# Replacements in a minibinder against a Rap-GAP domain

The target was the Rap-GAP domain of the Dictyostelium discoideum protein DDB_G0281809.

Target sequence: LNMLDSVSERVQIKIPIIYVKKGDSTEDDIYNNVTSNTTQDYQDFIASLGWLVPISTHTGFLGDLDKKNLTHGQFTPYYATHSREMVFFVSTMMPNSDIANNSSQEHKKKLINKTNVSVIWFNGSIEVYEKTLLETFPHAIQIVITPLENDLFRLKTLRKATHSNRMKTGPVNDEIIISKHILANVIRLSVVNSNQSLLNLSSGDGKTQHIYTNRKKLISDI

Starting binder sequence: MTREEMVELYEKFKDNYTEEQRELFKKAIDSGYFDGMVVDDPEEFMDIYAALFSSTDGSDLLSFLLN

A model of the two together, with the target as the first chain:
Amino acid sequence: LNMLDSVSERVQIKIPIIYVKKGDSTEDDIYNNVTSNTTQDYQDFIASLGWLVPISTHTGFLGDLDKKNLTHGQFTPYYATHSREMVFFVSTMMPNSDIANNSSQEHKKKLINKTNVSVIWFNGSIEVYEKTLLETFPHAIQIVITPLENDLFRLKTLRKATHSNRMKTGPVNDEIIISKHILANVIRLSVVNSNQSLLNLSSGDGKTQHIYTNRKKLISDI
Amino acid sequence: MTREEMVELYEKFKDNYTEEQRELFKKAIDSGYFDGMVVDDPEEFMDIYAALFSSTDGSDLLSFLLN
């Protein structure tokens, strides 16, 4: 009991995954995308992020996903280690609203736009994304995946609210090209480092909890 | 993660990797590439970077850092 109970507190990370198809130009276009209008490579990526958990009965971290009314769908990807829980807010797995005349998916926007780091899958070029779509989302850090030929993927980390300090968001500190088989692992690690870098920037205001620092201190005491 | 902690992690797992991977790990450690990074699952962390160092995709990243 005792020290192990206090060390068992895991860092909890919410990760939006947003699919942007070629030709999408507005937030509404983007949030209307569902799995059936995505590519196989994207679906393979989603499947590799973790394991599906039923939202209604999952006992681990779910963030703000709706357990009772399931407005965000039946299942979501979840990934966990001894020290960390990751829940993925996959916009394409959330059912669209039945309101026929309203293409605004406020239930998705409300959940997704509150996080600091998002993962963007764009089926176009990174240059087009930077010029036309970057300002669509409010996230401080956007990790953008653009598929290339031959099962290669360009990953680029775009930052909005960074002061002059360089943030460590590796392995995707800026831009790399990687193969399909390590895509999910690289994304998970880059999200972890991105969230930690943002926590480091806000540690001086007194509101942000130093969960990582507290856990590291307790581990070294053992 | 401090540089000293990264060296200890490398020494723990280095026998799993090729000489080429070990050389790239050493260069990355010496350049400070890993300094300040989060390590959650040490074995997974090492395996991710070993895979990146083994591919032509990953060598471009490290080549930039070591130049």

All structures and binding effects described here were computed, and none was measured.

## The binder's loops and the target's K168 and I177 regions

The predicted affinity of the first mutant, M37→Q + D47→N + D57→F, was essentially unaltered. Binder D57 had only grazed the target strand at I177 to S179, whereas F57 rested against target L152 and I177. In another binder loop, Q37 hydrogen-bonded to target N193, while position 47 stayed out of contact. Binder D40 lost its salt bridge to target R84, which may have offset the gains. The starting design remained the parent sequence.

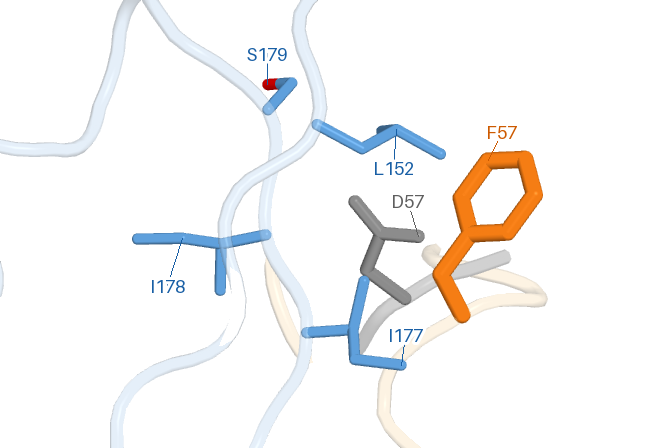
D57→F, with the old side chain in gray, the new one in orange, and target L152, I177, I178 and S179 in blue. Each close-up shows one of several predicted models, with close polar atoms joined by dashes; the description keeps to bonds found in a majority of the models.

The thing to know about Y33→H + D57→K is that it strengthened the modelled interaction, and this mutant became the parent sequence. The contacts did not explain why. Binder Y33 had made a backbone hydrogen bond to target K168, yet H33 only brushed target K168, P171 and N173, and K57 found no lasting partner.

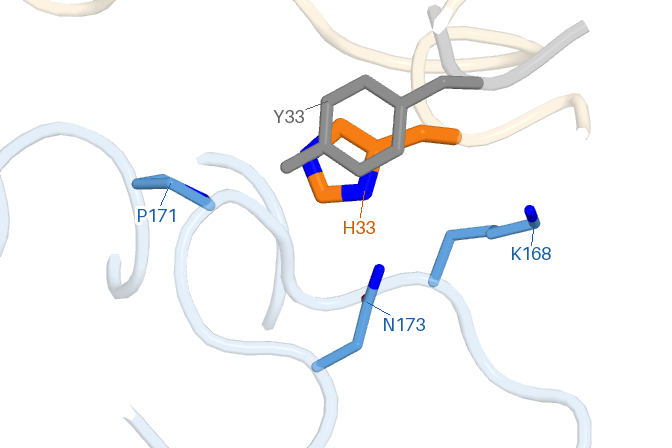
Y33→H beside target K168, P171 and N173.

With E20→K + K57→Y + F64→Y, recognition of the target was predicted to continue much as before, so the parent sequence stayed. Binder Y57 lay against target L152 and I177, as F57 had. In the binder's fourth helix, however, Y64 gave up the contacts F64 had made with target P171 and I176, so gain and loss may have cancelled. Position 20 had no partner either way.

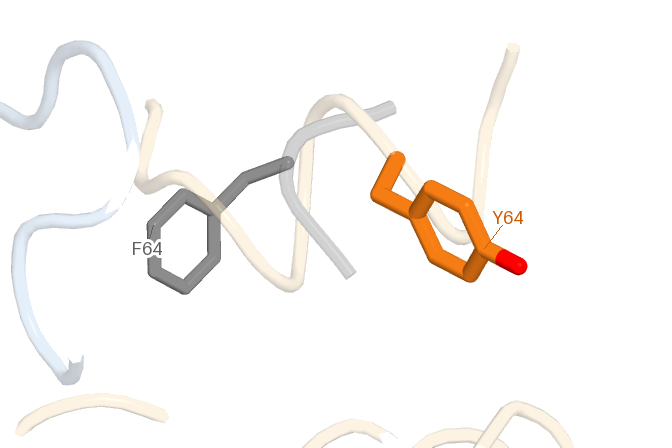
F64→Y, with the old binder laid onto the new pose and no target residue near enough to draw.

The V38→L + D40→E + Y49→F mutant lost a great deal of predicted affinity and could not be placed reliably on the target. In the parent sequence, V38 had sat against target V192 and Q196, D40 had bonded to target T81, S83 and R84, and Y49 had leaned on target P171. Each replacement was chemically conservative, which suggested that at least one of these sites needed an exact fit.

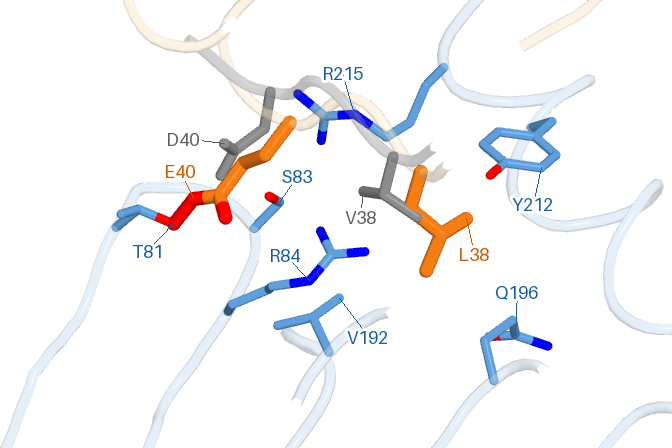
V38→L and D40→E among target T81, S83, R84, V192 and Q196.

When H33→Y + K57→Y was assessed, it was predicted to bind far less strongly than the parent sequence. Binder Y33 hydrogen-bonded to target K168 and N173, and Y57 reached target I177 and I222. But the binder shifted, with its L52 leaving target I176 and I182 and its F64 leaving target P171. Since Y57 had been tolerated earlier, Y33 was the likelier cause.

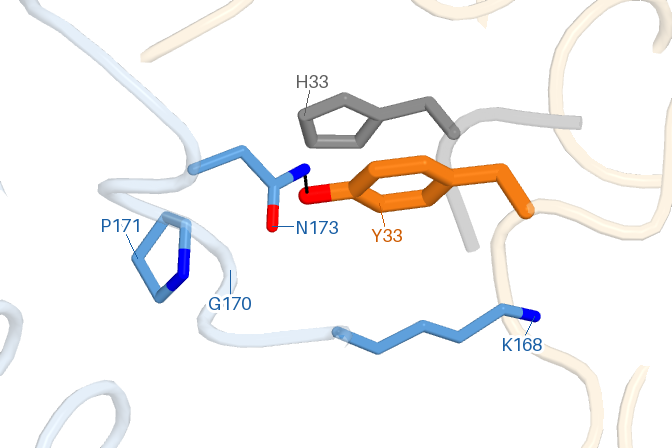
H33→Y next to target K168, G170, P171 and N173.

For M37→L + T56→D, computed affinity was about the same, and neither replacement was kept. Binder L37 held on to target G170 and exchanged target L189 for K168 and N193. Binder T56 had touched target I176 and bonded to the backbone of I177, while D56 merely skimmed target H181. The pose moved and binder G58 formed a backbone bond with target I178, perhaps in compensation.

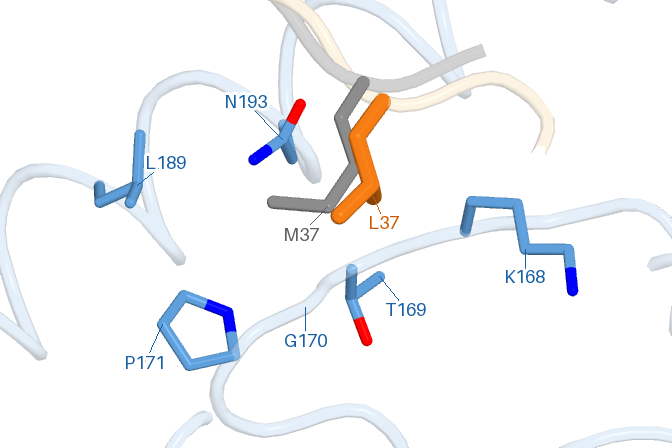
M37→L with target K168 to P171, L189 and N193.

## Along the target helix from I182 to Q196

What V38→T + V39→Q + S55→Q did was strengthen the predicted interaction, making it the new parent sequence. Threonine has valine's branched shape plus a hydroxyl, and binder T38 kept the backbone bond to target N193 while adding a hydrogen bond to target R84. In the third helix, Q55 reached further than serine, bonding to target S179 and resting on I182. Binder Q39 made no stable contact. No single replacement could be given the credit.

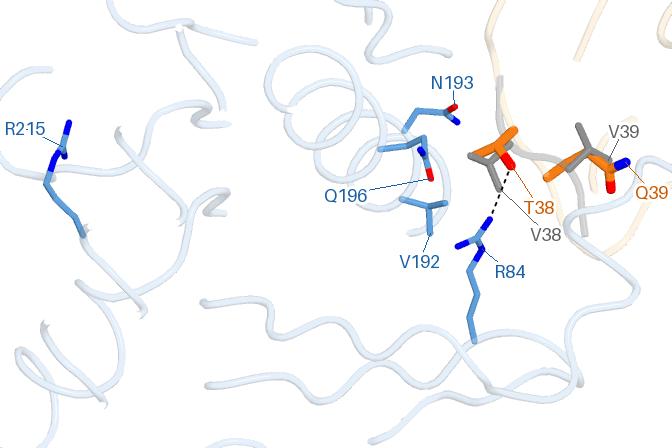
V38→T and V39→Q near target R84, V192, N193 and Q196.

Once H33→E + M37→I + L52→I was made, modelled recognition carried on about unchanged, and the parent sequence was retained. Binder E33 bonded to target N173 in place of K168, and I37 kept methionine's contacts with target G170 and N193. Binder I52 still covered target P171 and V186, trading I182 for I176. That hydrophobic patch apparently accepted another aliphatic side chain of equal size.

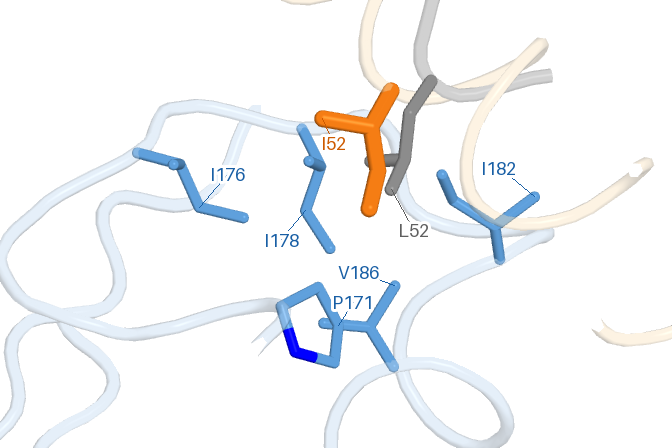
L52→I against target P171, I176, I178, I182 and V186.

The E5→Q + H33→T + L52→Y mutant suffered a large loss of predicted affinity, and no convincing complex emerged. Binder L52 had nestled among target P171, I182 and V186, where a bulky ring with a polar tip plausibly did not fit. Binder E5 had lacked a steady partner, but H33 had made a backbone bond to target K168, so its replacement may have contributed.

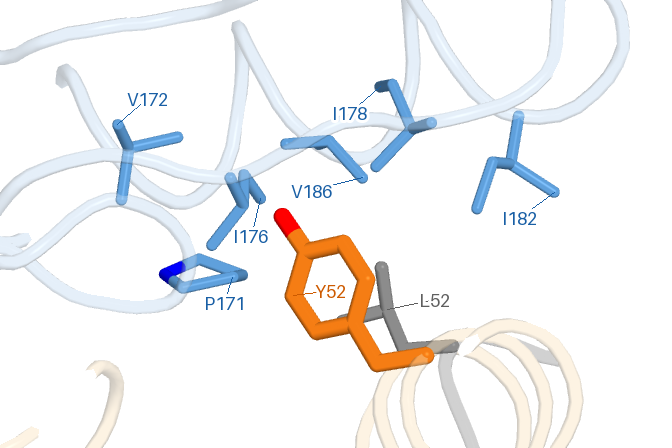
L52→Y with target P171, V172, I176, I178, I182 and V186.

Assessed for binding, T38→Q + Y49→F + F64→S came out far weaker than the parent sequence in the prediction. Binder Q38 kept threonine's partners and F49 still met target P171, but binder M37 came away from target G170 and N193. Binder S64 offered a hydrogen bond to the backbone of target E175 where F64 had covered P171 and I176. Losing that nonpolar cover was one possible cause.

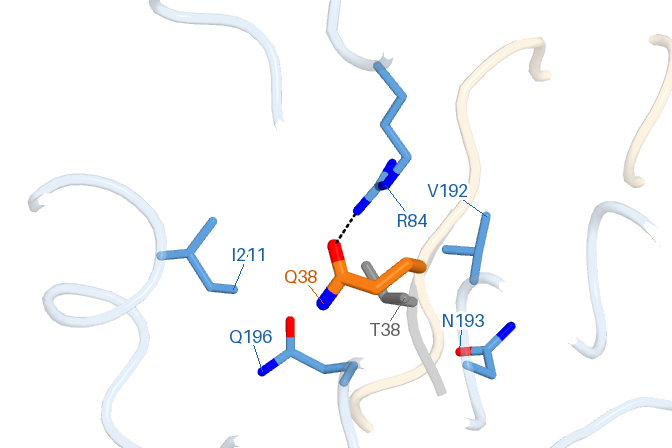
T38→Q beside target R84, V192, N193, Q196 and I211.

Expected affinity for D35→T + M37→H + D40→Y was severely compromised, with no dependable binding pose. Binder D40 had hydrogen-bonded to target T81 and S83 and paired its charge with R84, a role that a large neutral tyrosine was unlikely to fill. Binder M37 had also lain against target G170 and N193, while D35 had only a glancing contact with target K168.

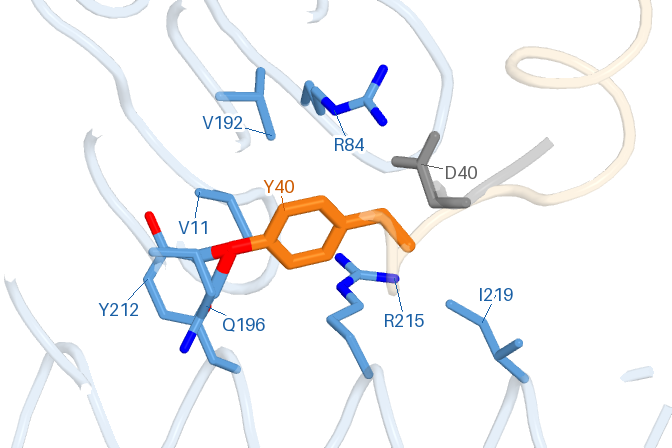
D40→Y, with the old binder laid onto the new pose, near target residues including R84, V192, Q196 and Y212.

The point about M6→A + Q55→G is that it left the predicted interaction much as it was, and it was not carried forward. Binder position 6 had no steady contact before or after. Glycine at 55 removed the bonds to target S179 and the contact with I182, suggesting that these were dispensable, although new contacts from binder E5 and K12 may have made up for them.

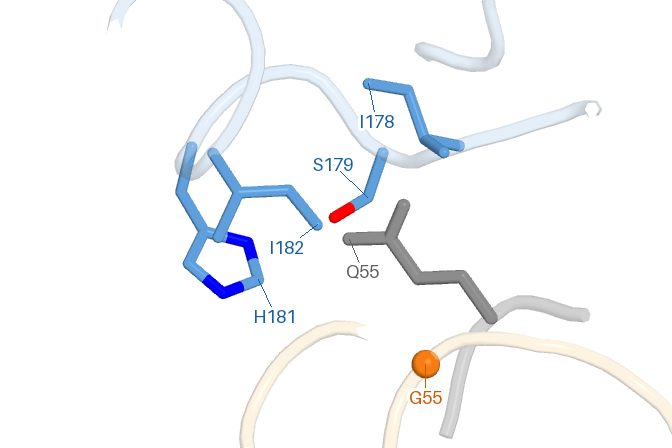
Q55→G next to target I178, S179, H181 and I182.

With T38→V + Q55→S + G58→N, recognition was predicted to improve, and this mutant became the parent sequence. The contacts gave no reason: binder V38 lost the hydrogen bond to target R84, S55 hardly reached the target, and N58 had no regular partner. With positions 38 and 55 restored, only Q39 and N58 separated this design from the earlier Y33→H + D57→K mutant. They may have acted through the binder's own conformation.

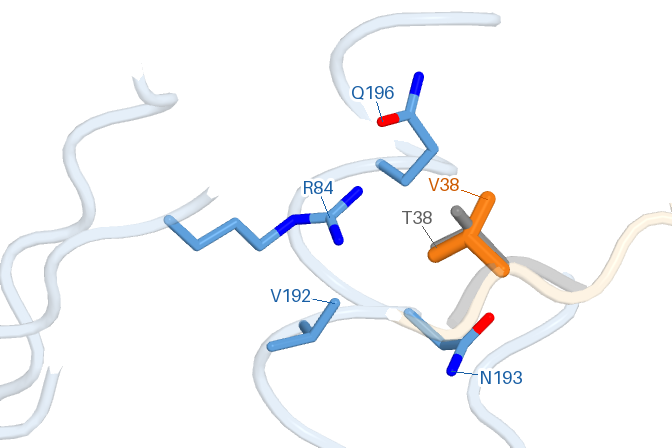
T38→V with target R84, V192, N193 and Q196.

## The binder loop from G32 to D40 and its neighboring helices

The H33→S + M37→L + D60→V mutant lost predicted affinity and was dropped. Binder S33 no longer held the backbone bond to target K168, L37 exchanged target L189 for K168, and V60 settled on target I177. Elsewhere, binder D40 let go of target T81. Because L37 had been tolerated before, suspicion fell more on the other two replacements.

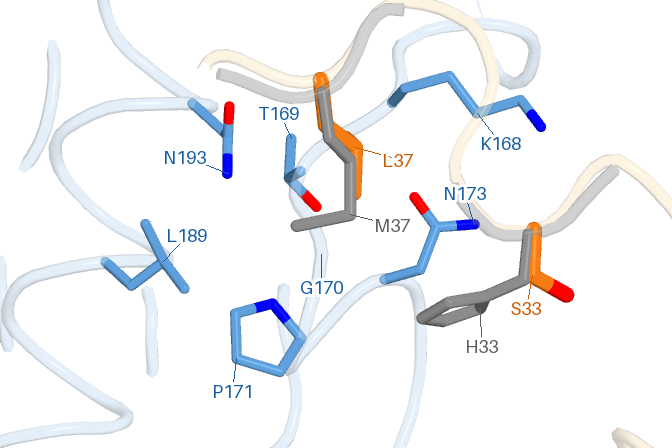
M37→L and H33→S near target K168 to P171, N173, L189 and N193.

When binding was computed for H33→L + S55→G + D60→V, it was about as strong as that of the parent sequence, which stayed in place. Binder L33 preserved the backbone bond to target K168, G55 made no lasting contact, and V60 only grazed target E175 and I176. Histidine thus seemed replaceable at 33, and the tolerance of V60 pointed toward S33 in the preceding mutant.

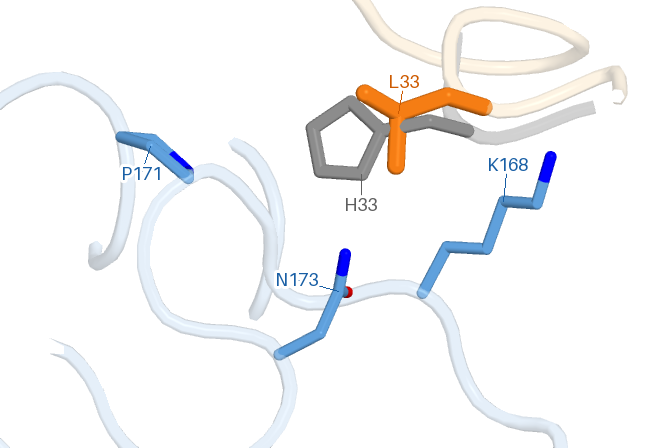
H33→L beside target K168, P171 and N173.

Predicted affinity for D35→W + Q39→W + F45→M was heavily compromised. Binder W35 found new partners in target T208 and Y212, W39 found none, and M45 met target L189 as F45 had. Meanwhile, binder H33, V38 and A51 lost their respective contacts with target K168, Q196 and I182. The replacements may have unsettled the existing interface more than the new packing could repay.

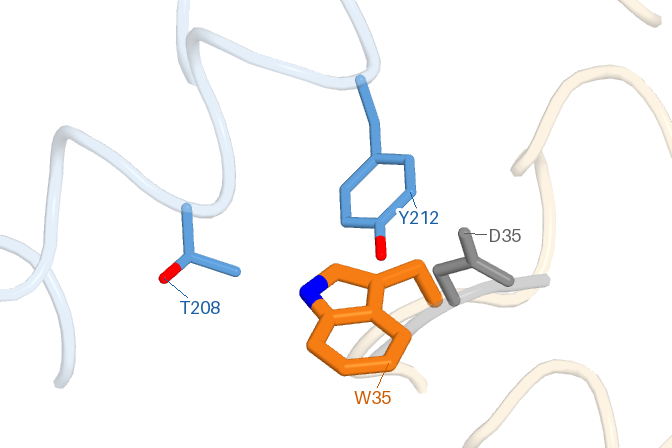
D35→W with target T208 and Y212, the old binder laid onto the new pose.

The upshot of G32→D + V38→W + F64→W was a much weaker modelled interaction, without a credible bound arrangement. Binder G32 and V38 had made backbone bonds to target K168 and N193, respectively, and F64 had covered target P171 and I176. Glycine permits loop shapes that aspartate adopts less easily, and either tryptophan could have crowded its site, so the cause remained open.

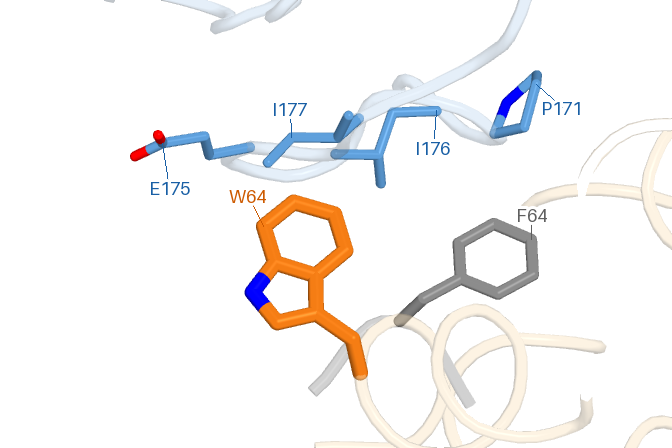
F64→W near target P171, E175, I176 and I177.

After V38→Q + Q39→V + D40→E, recognition deteriorated sharply in the prediction. Binder E40 still bonded to target T81, S83 and R84, but Q38 lost the backbone bond to target N193, and H33 lost its bond to target K168. Binder V39 gave up a faint contact with target R84. The longer side chains at 38 and 40 may have displaced the loop, though removing Q39 could also have mattered.

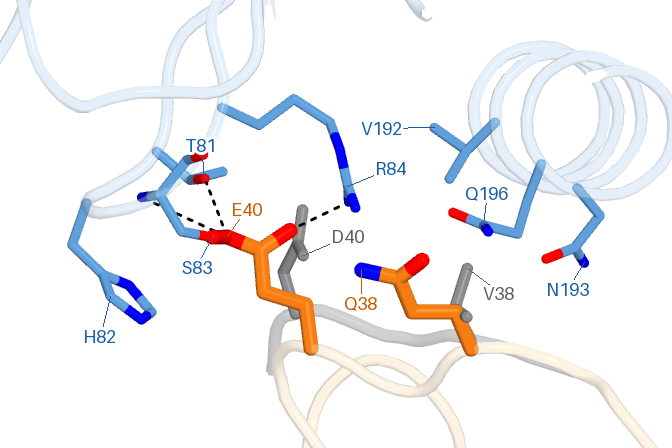
D40→E and V38→Q among target T81 to R84, V192, N193 and Q196.

The H33→Y + Q39→V + K57→D mutant lost much of its predicted affinity. Binder Y33 again bonded to target K168 and N173, D57 touched target I177, and V39 had no partner. As in the earlier return to Y33, binder L52 came off target I182. Binder D60 also ended up near the like charge of target E175. This mutant was the starting design plus N58, so N58 alone seemed insufficient to explain the gains.

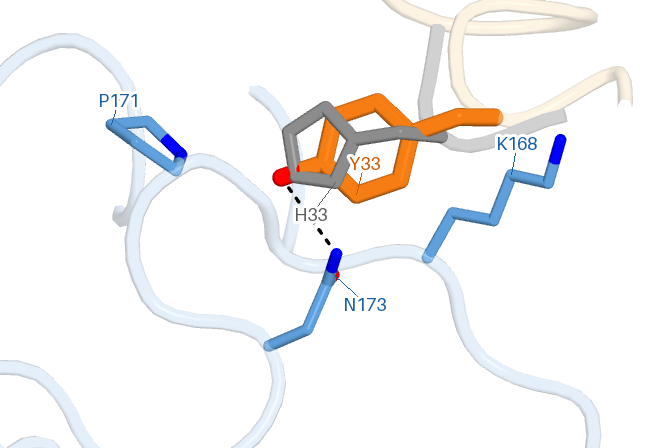
H33→Y with target K168, P171 and N173.

## The interface as a whole

The best design carried Y33→H + V39→Q + D57→K + G58→N. It was predicted to bind far better than the starting design, with moderate confidence in its modelled interface.

Final binder sequence: MTREEMVELYEKFKDNYTEEQRELFKKAIDSGHFDGMVQDDPEEFMDIYAALFSSTKNSDLLSFLLN

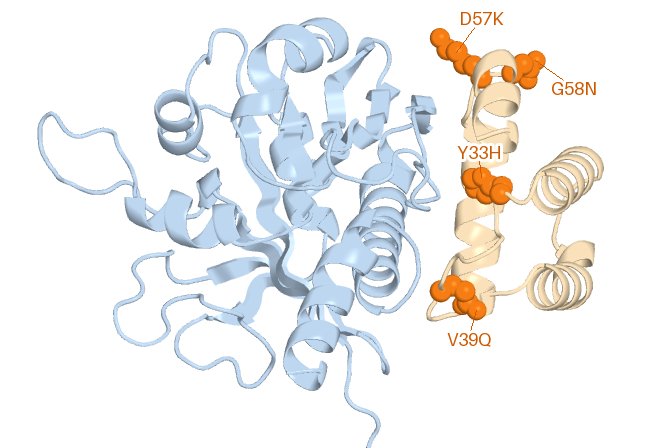
The final complex, with the target in pale blue, the binder in pale orange and side chains that differ from the start as orange spheres.

The predictions favored a hydrophobic center, in which binder F45 and I48 met target L189, while Y49, A51, L52 and F64 covered the patch formed by target P171, I176, I182 and V186. Leucine or isoleucine suited position 52, and phenylalanine or tyrosine suited 64. Mutants containing M45, F49, Y52, S64 or W64 all fared far worse, though each carried other replacements too.

In the binder's loop, the predictions favored backbone bonds from G32 and H33 to target K168, a small branched valine or threonine at 38 beside target N193 and Q196, and aspartate at 40 facing target T81, S83 and R84. Every mutant with a larger residue at 38 or 40 did much worse. Position 33 accepted histidine, leucine or glutamate, whereas tyrosine, and perhaps serine, looked best avoided. Position 37 tolerated glutamine, leucine and isoleucine in place of methionine.

At the binder's edges, the predictions favored polar Q39, K57 and N58, for reasons their contacts did not reveal. Mutants that added aromatic packing at 35 or 57 brought no predicted gain, so preserving the fit of the loop and the hydrophobic center appeared to matter more than reaching for extra contacts.